# Mutating a minibinder against an archaeal flavodoxin

Our target was a flavodoxin, a small electron-transfer protein, from a Candidatus Lokiarchaeota archaeon. The site was a mostly helical patch of aromatic and aliphatic side chains, with basic and polar residues alongside.

Target sequence: MKSIIAFYTRTGNTKKVAELIEKQLNADTEEIIDKKNRSGFFGWLKSGYHATMGKTTEIGELKSDPSQYDIIILGTPNWNKRMTPAIRTYINRFKEDFKNVAIYCTAEGRGVDSLLGDLKELIGKEPIAKMGFIKKDAEENVLDIKIKEFTEKIQNSMKVD

We began with a minibinder of 63 residues, arranged in three helices.

Starting sequence: MSRRERLLREAVENKAAAVIDRFGERAYEAALDAYENATDLEPGEDEFLRELALYLYRYARSR

The predicted pose of the binder on its target:
């Protein structure tokens, strides 16, 4: 089983989750770089607008070819109940090459279902696993449990009964 | 209402909630400052920041 975690992060939260998933699955990782400046308060405001309007963006050079993987694990922070422009761009470019897809998001607590639905709709196929990781998960010591649940669902989906 | 107008309203309402969560009573001031000092805005971005500030102004007055 060959898996890759393709994720965007603005402040590192989505990357931290990617690292935990990587350890459980021994997956490759690809951090998708958004070339637009997303820093600062103005960046924060405009980024929500961009995500809501379904905008794409210019992304950095990719190191990995998604067609070489059995499983693409897509990760995005929650921006106004939508995926980030970087992840939208990645999906638009490569979704025809995706074999199996898992999706996750990082969020403060609201809008997880809407965001996961936005991802599923754009991908156009049912993800083999989906999970929202919220800020409260670390505070309540349930983050590792949720990571294990998510990764076990991925592993079980790849087993032949 | 057009799809664009619905999405703009959604963007404004969702971000307004986040700005209120972050700035409390200063939410309008923060949004207005962002609008007045923003540079290199595309037309849609200008409209968004203006509408956000207006929304927060109305919210502050309703309190």
């Amino acid at each position: 089983m060959k898996s890759i975690i393709a994720f965007y992060t603005r402040t590192g939260n989505t990357k931290k989750v990617a690292e935990l998933i990587e350890k459980q699955l021994n997956a490759d990782t690809e951090e998708i770089i958004d070339k637009k400046n997303r820093s600062g308060f103005f960046g924060w405001l405009k980024s929500g607008y961009h995500a809501t309007m379904g905008k794409t963006t210019e992304i950095g050079e990719l190191k990995s070819d998604p067609s070489q993987y059995d499983i693409i694990i897509l990760g995005t922070p929650n921006w106004n109940k939508r995926m980030t422009p970087a992840i939208r761009t990645y999906i638009n470019r490569f979704k025809e090459d995706f074999k199996n897809v898992a999706i996750y998001c990082t969020a403060e607590g609201r809008g997880v279902d809407s965001l996961l639905g936005d991802l599923k709709e754009l991908i156009g196929k049912e993800p083999i696993a989906k999970m929202g990781f919220i800020k409260k998960d670390a505070e309540e010591n349930v983050l590792d449990i949720k990571i294990k649940e998510f990764t076990e669902k991925i592993q079980n989906s790849m087993k032949v009964d | 209402m057009s799809r664009r107008e619905r999405l703009l309203r959604e963007a404004v309402e969702n971000k307004a909630a986040a700005v209120i969560d972050r700035f409390g009573e200063r939410a309008y001031e923060a949004a207005l400052d962002a609008y007045e000092n923003a540079t290199d805005l595309e037309p849609g971005e200008d409209e968004f920041l203006r509408e956000l500030a207006l929304y927060l102004y109305r919210y502050a007055r309703s309190r």

The structures and binding outcomes alike were in silico predictions, drawn from a model's view of the interface rather than from measurement. Each trial was built on, and compared with, the best design so far, which I call the incumbent.

1. A11S+E45Y greatly reduced predicted binding. In helix 1, the binder's Ala11 had sat against the target's Tyr49 and Thr52. In helix 3, its Glu45 had touched target Lys46 and Tyr49 and hydrogen-bonded to His50. The variant had no reliable placement. A hydroxyl in a snug contact or a ring replacing an acid could each have been responsible, and the starting design remained the incumbent.

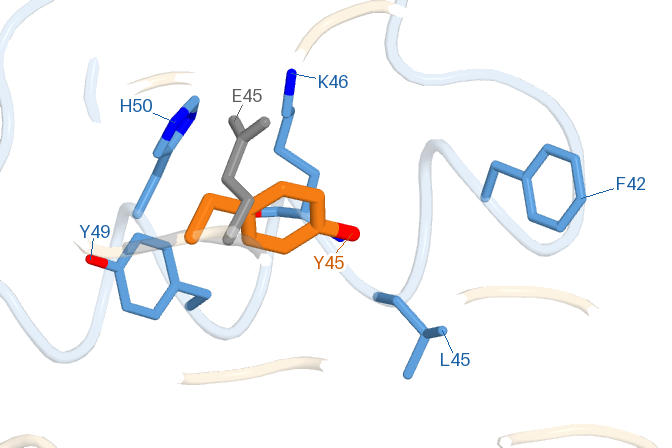
E45Y is shown with the old side chain gray, the new one orange and target residues, including Lys46, Tyr49 and His50, blue. These views use one predicted model apiece and draw its polar contacts as dashes; the description keeps to bonds found in a majority of the models.

2. A30R+L52N was predicted to be tolerated, with no real gain, and was not kept. In helix 2, the binder's Arg30 lay against target Phe41 as alanine had, presumably using its aliphatic stem. In helix 3, its Asn52 only grazed target Leu45, where leucine had packed. Either both changes mattered little or they offset each other.

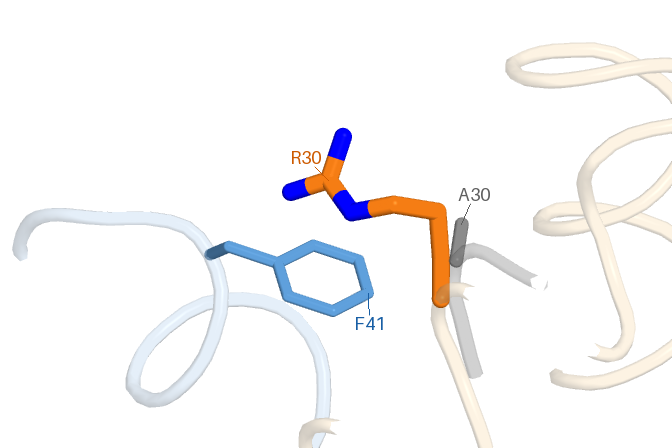
A30R is shown beside the target's Phe41.

3. With A30L alone, the modelled interface improved greatly, and this became the incumbent. Binder position 30 still met target Phe41, but leucine probably covered more of the ring than a methyl group could. Salt bridges also appeared elsewhere, from binder Glu42 to target Lys36 and from binder Glu45 to target Lys46, so some of the benefit may have come from a small shift in how the binder sat.

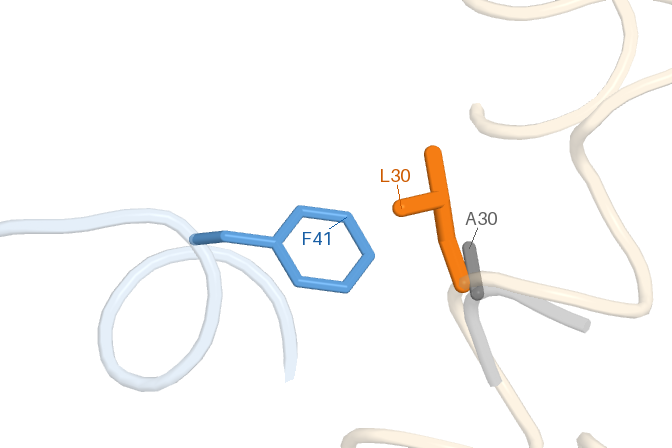
A30L is shown beside the target's Phe41.

4. A38P+L52N was computed to be unfavorable and was dropped. The binder's loop residue 38 kept its contact with target Phe42, and its Asp40 gained a backbone hydrogen bond to target Lys46, but binder Asn52 again hardly reached target Leu45. That thinner packing, or a loop constrained by proline, may have outweighed the new bond.

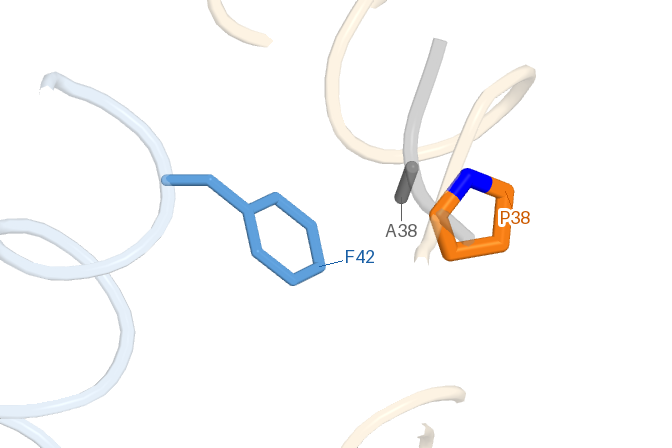
A38P is shown with the target's Phe42.

5. E45H+L52I was predicted to be highly damaging, so the incumbent stood. Histidine removed the binder's acid that had paired with target Lys46 and hydrogen-bonded to His50, while isoleucine reshaped the side chain facing target Leu45. No dependable bound arrangement emerged. I suspected the lost charge, although the pair did not separate the two effects.

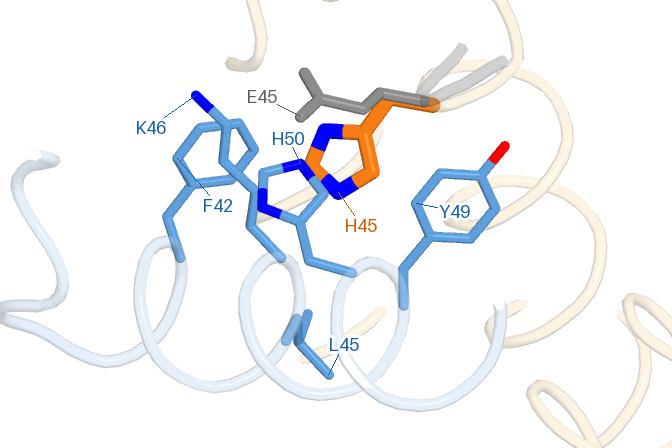
E45H is shown among target residues including Lys46, Tyr49 and His50.

6. With L30F+E42Y, the modelled interface deteriorated sharply, and the pair was discarded. The binder's Leu30 had rested on target Phe41, and its loop residue Glu42 had formed the salt bridge to target Lys36. Tyrosine could not supply that charge, and phenylalanine may have fitted differently from leucine. Without a trustworthy complex, neither explanation could be checked.

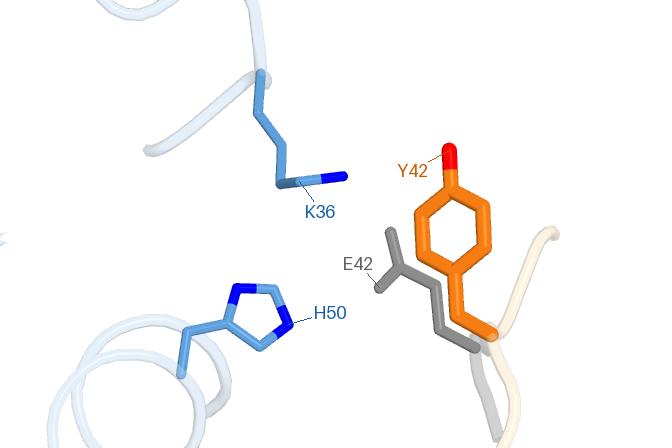
E42Y is shown with the target's Lys36 and His50.

7. L8R+N14R reduced predicted binding severely and was not carried forward. In helix 1, the binder's Leu8 had leaned on target Tyr49, and its Asn14 on target Asn80. The variant could not be placed with confidence. Two long, positive side chains plausibly suited this lysine- and arginine-bearing site poorly, especially as one replaced a hydrophobic contact.

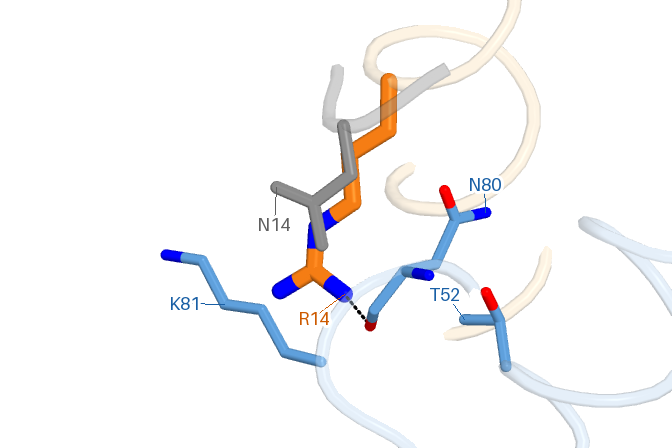
N14R is shown with the target's Thr52, Asn80 and Lys81.

8. R22L left predicted binding essentially unchanged, and the incumbent stayed. The binder's Arg22, in helix 1, had only brushed target Trp44, whereas leucine settled against it. Leucine is a natural partner for an indole ring, but here a closer contact brought no net advantage.

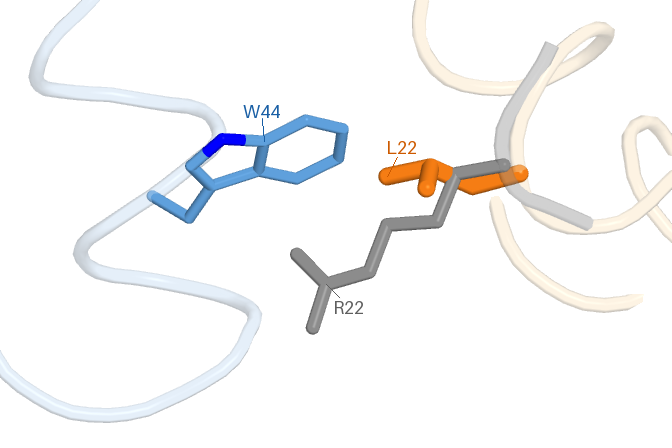
R22L is shown beside the target's Trp44.

9. F48K+L52Q was computed to be strongly unfavorable and was set aside. In helix 3, the binder's Phe48 had covered target Leu45 and Tyr49, with its Leu52 also against that leucine. No convincing complex remained. Since a polar residue at 52 had been tolerated in trial 2, burying lysine in place of the ring seemed the likelier problem, though it was not tested alone.

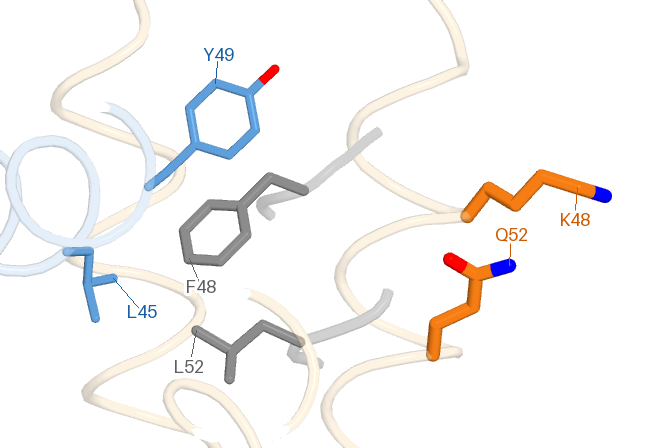
F48K+L52Q is shown laid onto the earlier design's pose, with the target's Leu45 and Tyr49.

10. After L7M+E45N, predicted binding was greatly reduced, and neither mutation was kept. The binder's Leu7, in helix 1, had touched target Met53, and methionine was a fairly conservative replacement. Asparagine at binder position 45 could in principle hydrogen-bond, but could not form a salt bridge with target Lys46. The variant's placement was uncertain, and suspicion again fell on the missing acid.

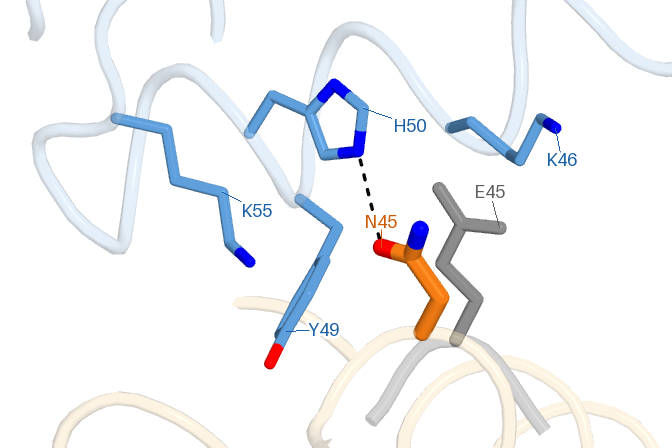
E45N is shown with the target's Lys46, Tyr49, His50 and Lys55.

11. A18V+L41F was predicted to be very damaging and was rejected. In helix 1, the binder's Val18 met target Trp44 just as alanine had. In the loop, its Leu41 had skimmed target Lys46, while phenylalanine found no lasting partner. These modest contact changes did not explain so large a loss.

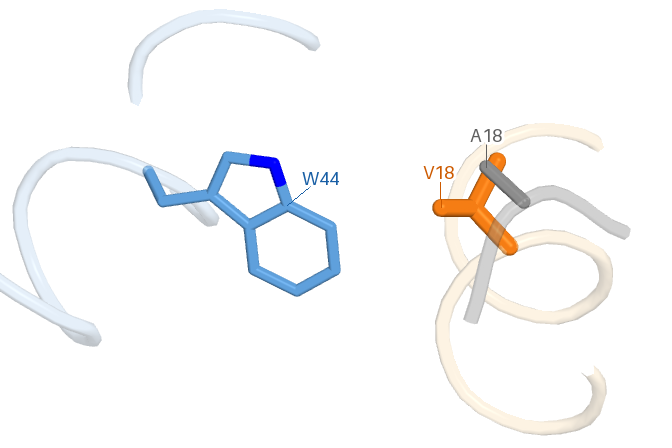
A18V is shown beside the target's Trp44.

12. The modelled interface deteriorated badly with L8F+E42Q, leaving the incumbent in place. Phenylalanine added bulk where the binder's Leu8 had fitted against target Tyr49, and glutamine neutralized the binder's partner for target Lys36. No reliable pose was found. Both positions had now featured in two large losses, but always alongside another mutation.

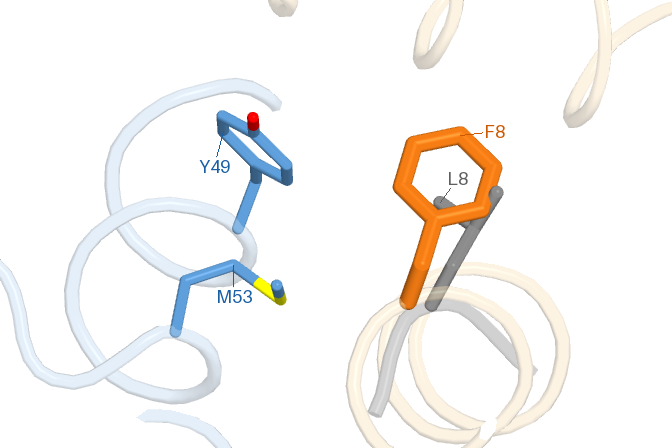
L8F is shown with the target's Tyr49 and Met53.

13. K15M+D33E improved predicted binding, and both mutations entered the incumbent. In helix 1, the binder's Lys15 had lain across target Trp44 and Leu45, hydrogen-bonding to the tryptophan's backbone. Methionine gave up that bond, kept the packing and also reached target Gly48 and Asn80. A flexible, uncharged chain was probably easier to bury there. In helix 2, binder Glu33 faintly touched target Phe42, where aspartate had made no stable contact, so it may have contributed too.

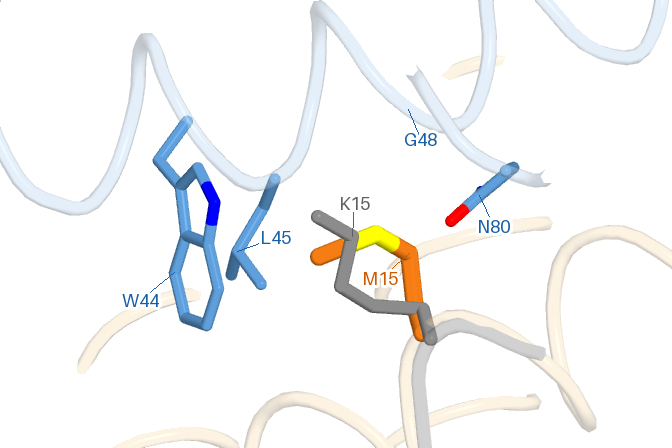
K15M is shown with the target's Trp44, Leu45, Gly48 and Asn80.

14. R6E was computed to be neutral and was not adopted. Neither side chain at this helix 1 position engaged the target consistently. Elsewhere, binder Val19 picked up target Phe41, binder Leu41 replaced Ala34 against target Phe42, and binder Arg3 came near the like-charged target Arg82. These rearrangements apparently balanced out or counted for little.

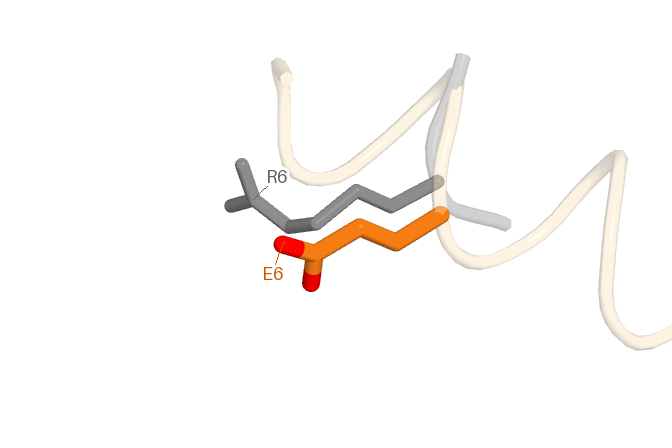
R6E is shown with no target residue near enough to be drawn.

15. L30W+E45D was predicted to be advantageous and became the incumbent. The binder's Trp30 offered a broad aromatic face to target Phe41. Its Asp45 kept the contact with target Lys46 and the hydrogen bond to His50, but lost the salt bridge and the contact with target Tyr49. That bridge was therefore dispensable here, although a carboxylate may still have mattered. Binder Glu42 also gained packing against target Lys36, while helix 1 shed some contacts with target Asn80 and Trp44. Neither mutation could take sole credit, but position 30 evidently had room for a large ring, which pointed toward E42Y as the trouble in trial 6.

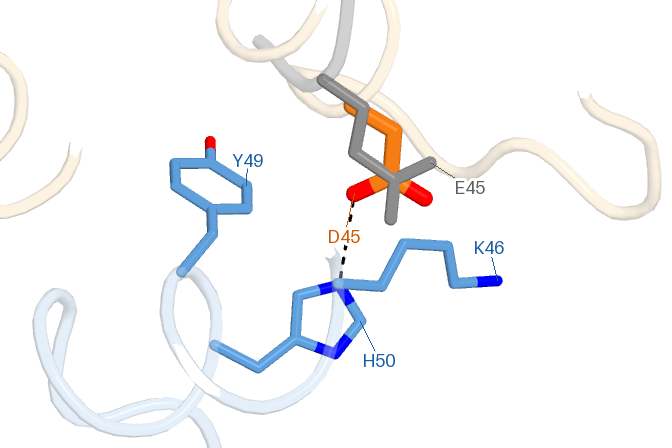
E45D is shown with the target's Lys46, Tyr49 and His50.

16. R4Q+M15F sharply reduced predicted binding and was discarded. Binder position 4, in helix 1, stayed peripheral, keeping a glancing contact with target Met53 and losing one with Tyr49. The binder's Phe15 retained methionine's partners and added target Asn80, to which binder Glu10 and Asn14 now hydrogen-bonded. However, binder Val19 and Arg22 left target Trp44, and binder Glu10 left target Thr52. The rigid ring may have levered the helix out of position.

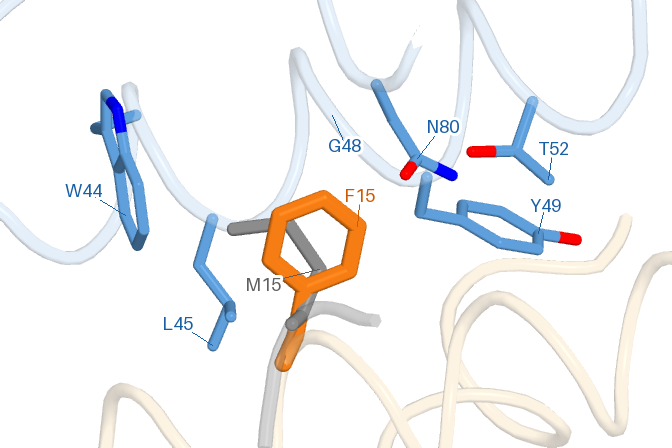
M15F is shown among target residues including Trp44, Leu45, Gly48 and Asn80.

17. E10L+A11I was computed to be highly unfavorable, and the incumbent held. In helix 1, the binder's Glu10 had touched target Thr52 and formed a salt bridge with Arg82, and leucine did neither. The binder's Ile11 kept target Tyr49 and Thr52 and extended to Gly48 and Asn80, while binder Met15 lost its contact with that glycine. Crowding, the lost charge pair or both probably accounted for the decline.

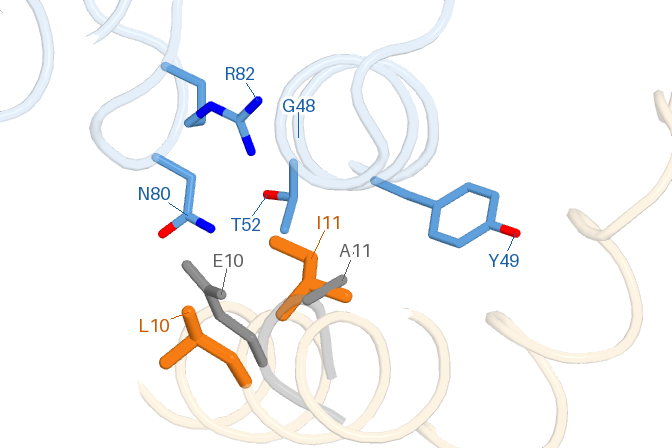
E10L+A11I is shown with the target's Gly48, Tyr49, Thr52, Asn80 and Arg82.

The best design overall came from trial 15. It differed from the start by K15M+A30W+D33E+E45D, its interface was modelled with confidence, and its predicted binding was greatly improved.

Final sequence: MSRRERLLREAVENMAAAVIDRFGERAYEWALEAYENATDLEPGDDEFLRELALYLYRYARSR

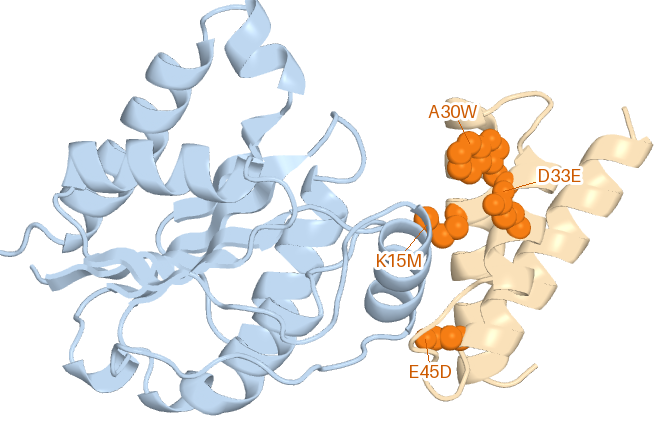
The final complex is shown with the target pale blue, the binder pale orange and the side chains that differ from the start as orange spheres.

So what did this target want from a binder? The predictions favored hydrophobic cover for the target's Phe41, Trp44, Leu45 and Tyr49. The clearest case was binder position 30, facing target Phe41, where leucine helped by itself and tryptophan did well as part of a pair. They also favored designs with flexible methionine at binder position 15, small alanines at 11 and 18, leucine at 8 and phenylalanine at 48. Around that core, they favored acids at binder positions 10, 42 and 45, facing the target's Arg82, Lys36 and the Lys46–His50 pair, respectively. Binder positions 6 and 22 were more forgiving.

The changes to avoid, on these predictions, were removing those acids, putting positive charge at binder positions 8, 14 or 48, and forcing branched or rigid bulk into 11, 15 or 18. Most of those lessons rested on paired mutations, so they remained inferences about any single position.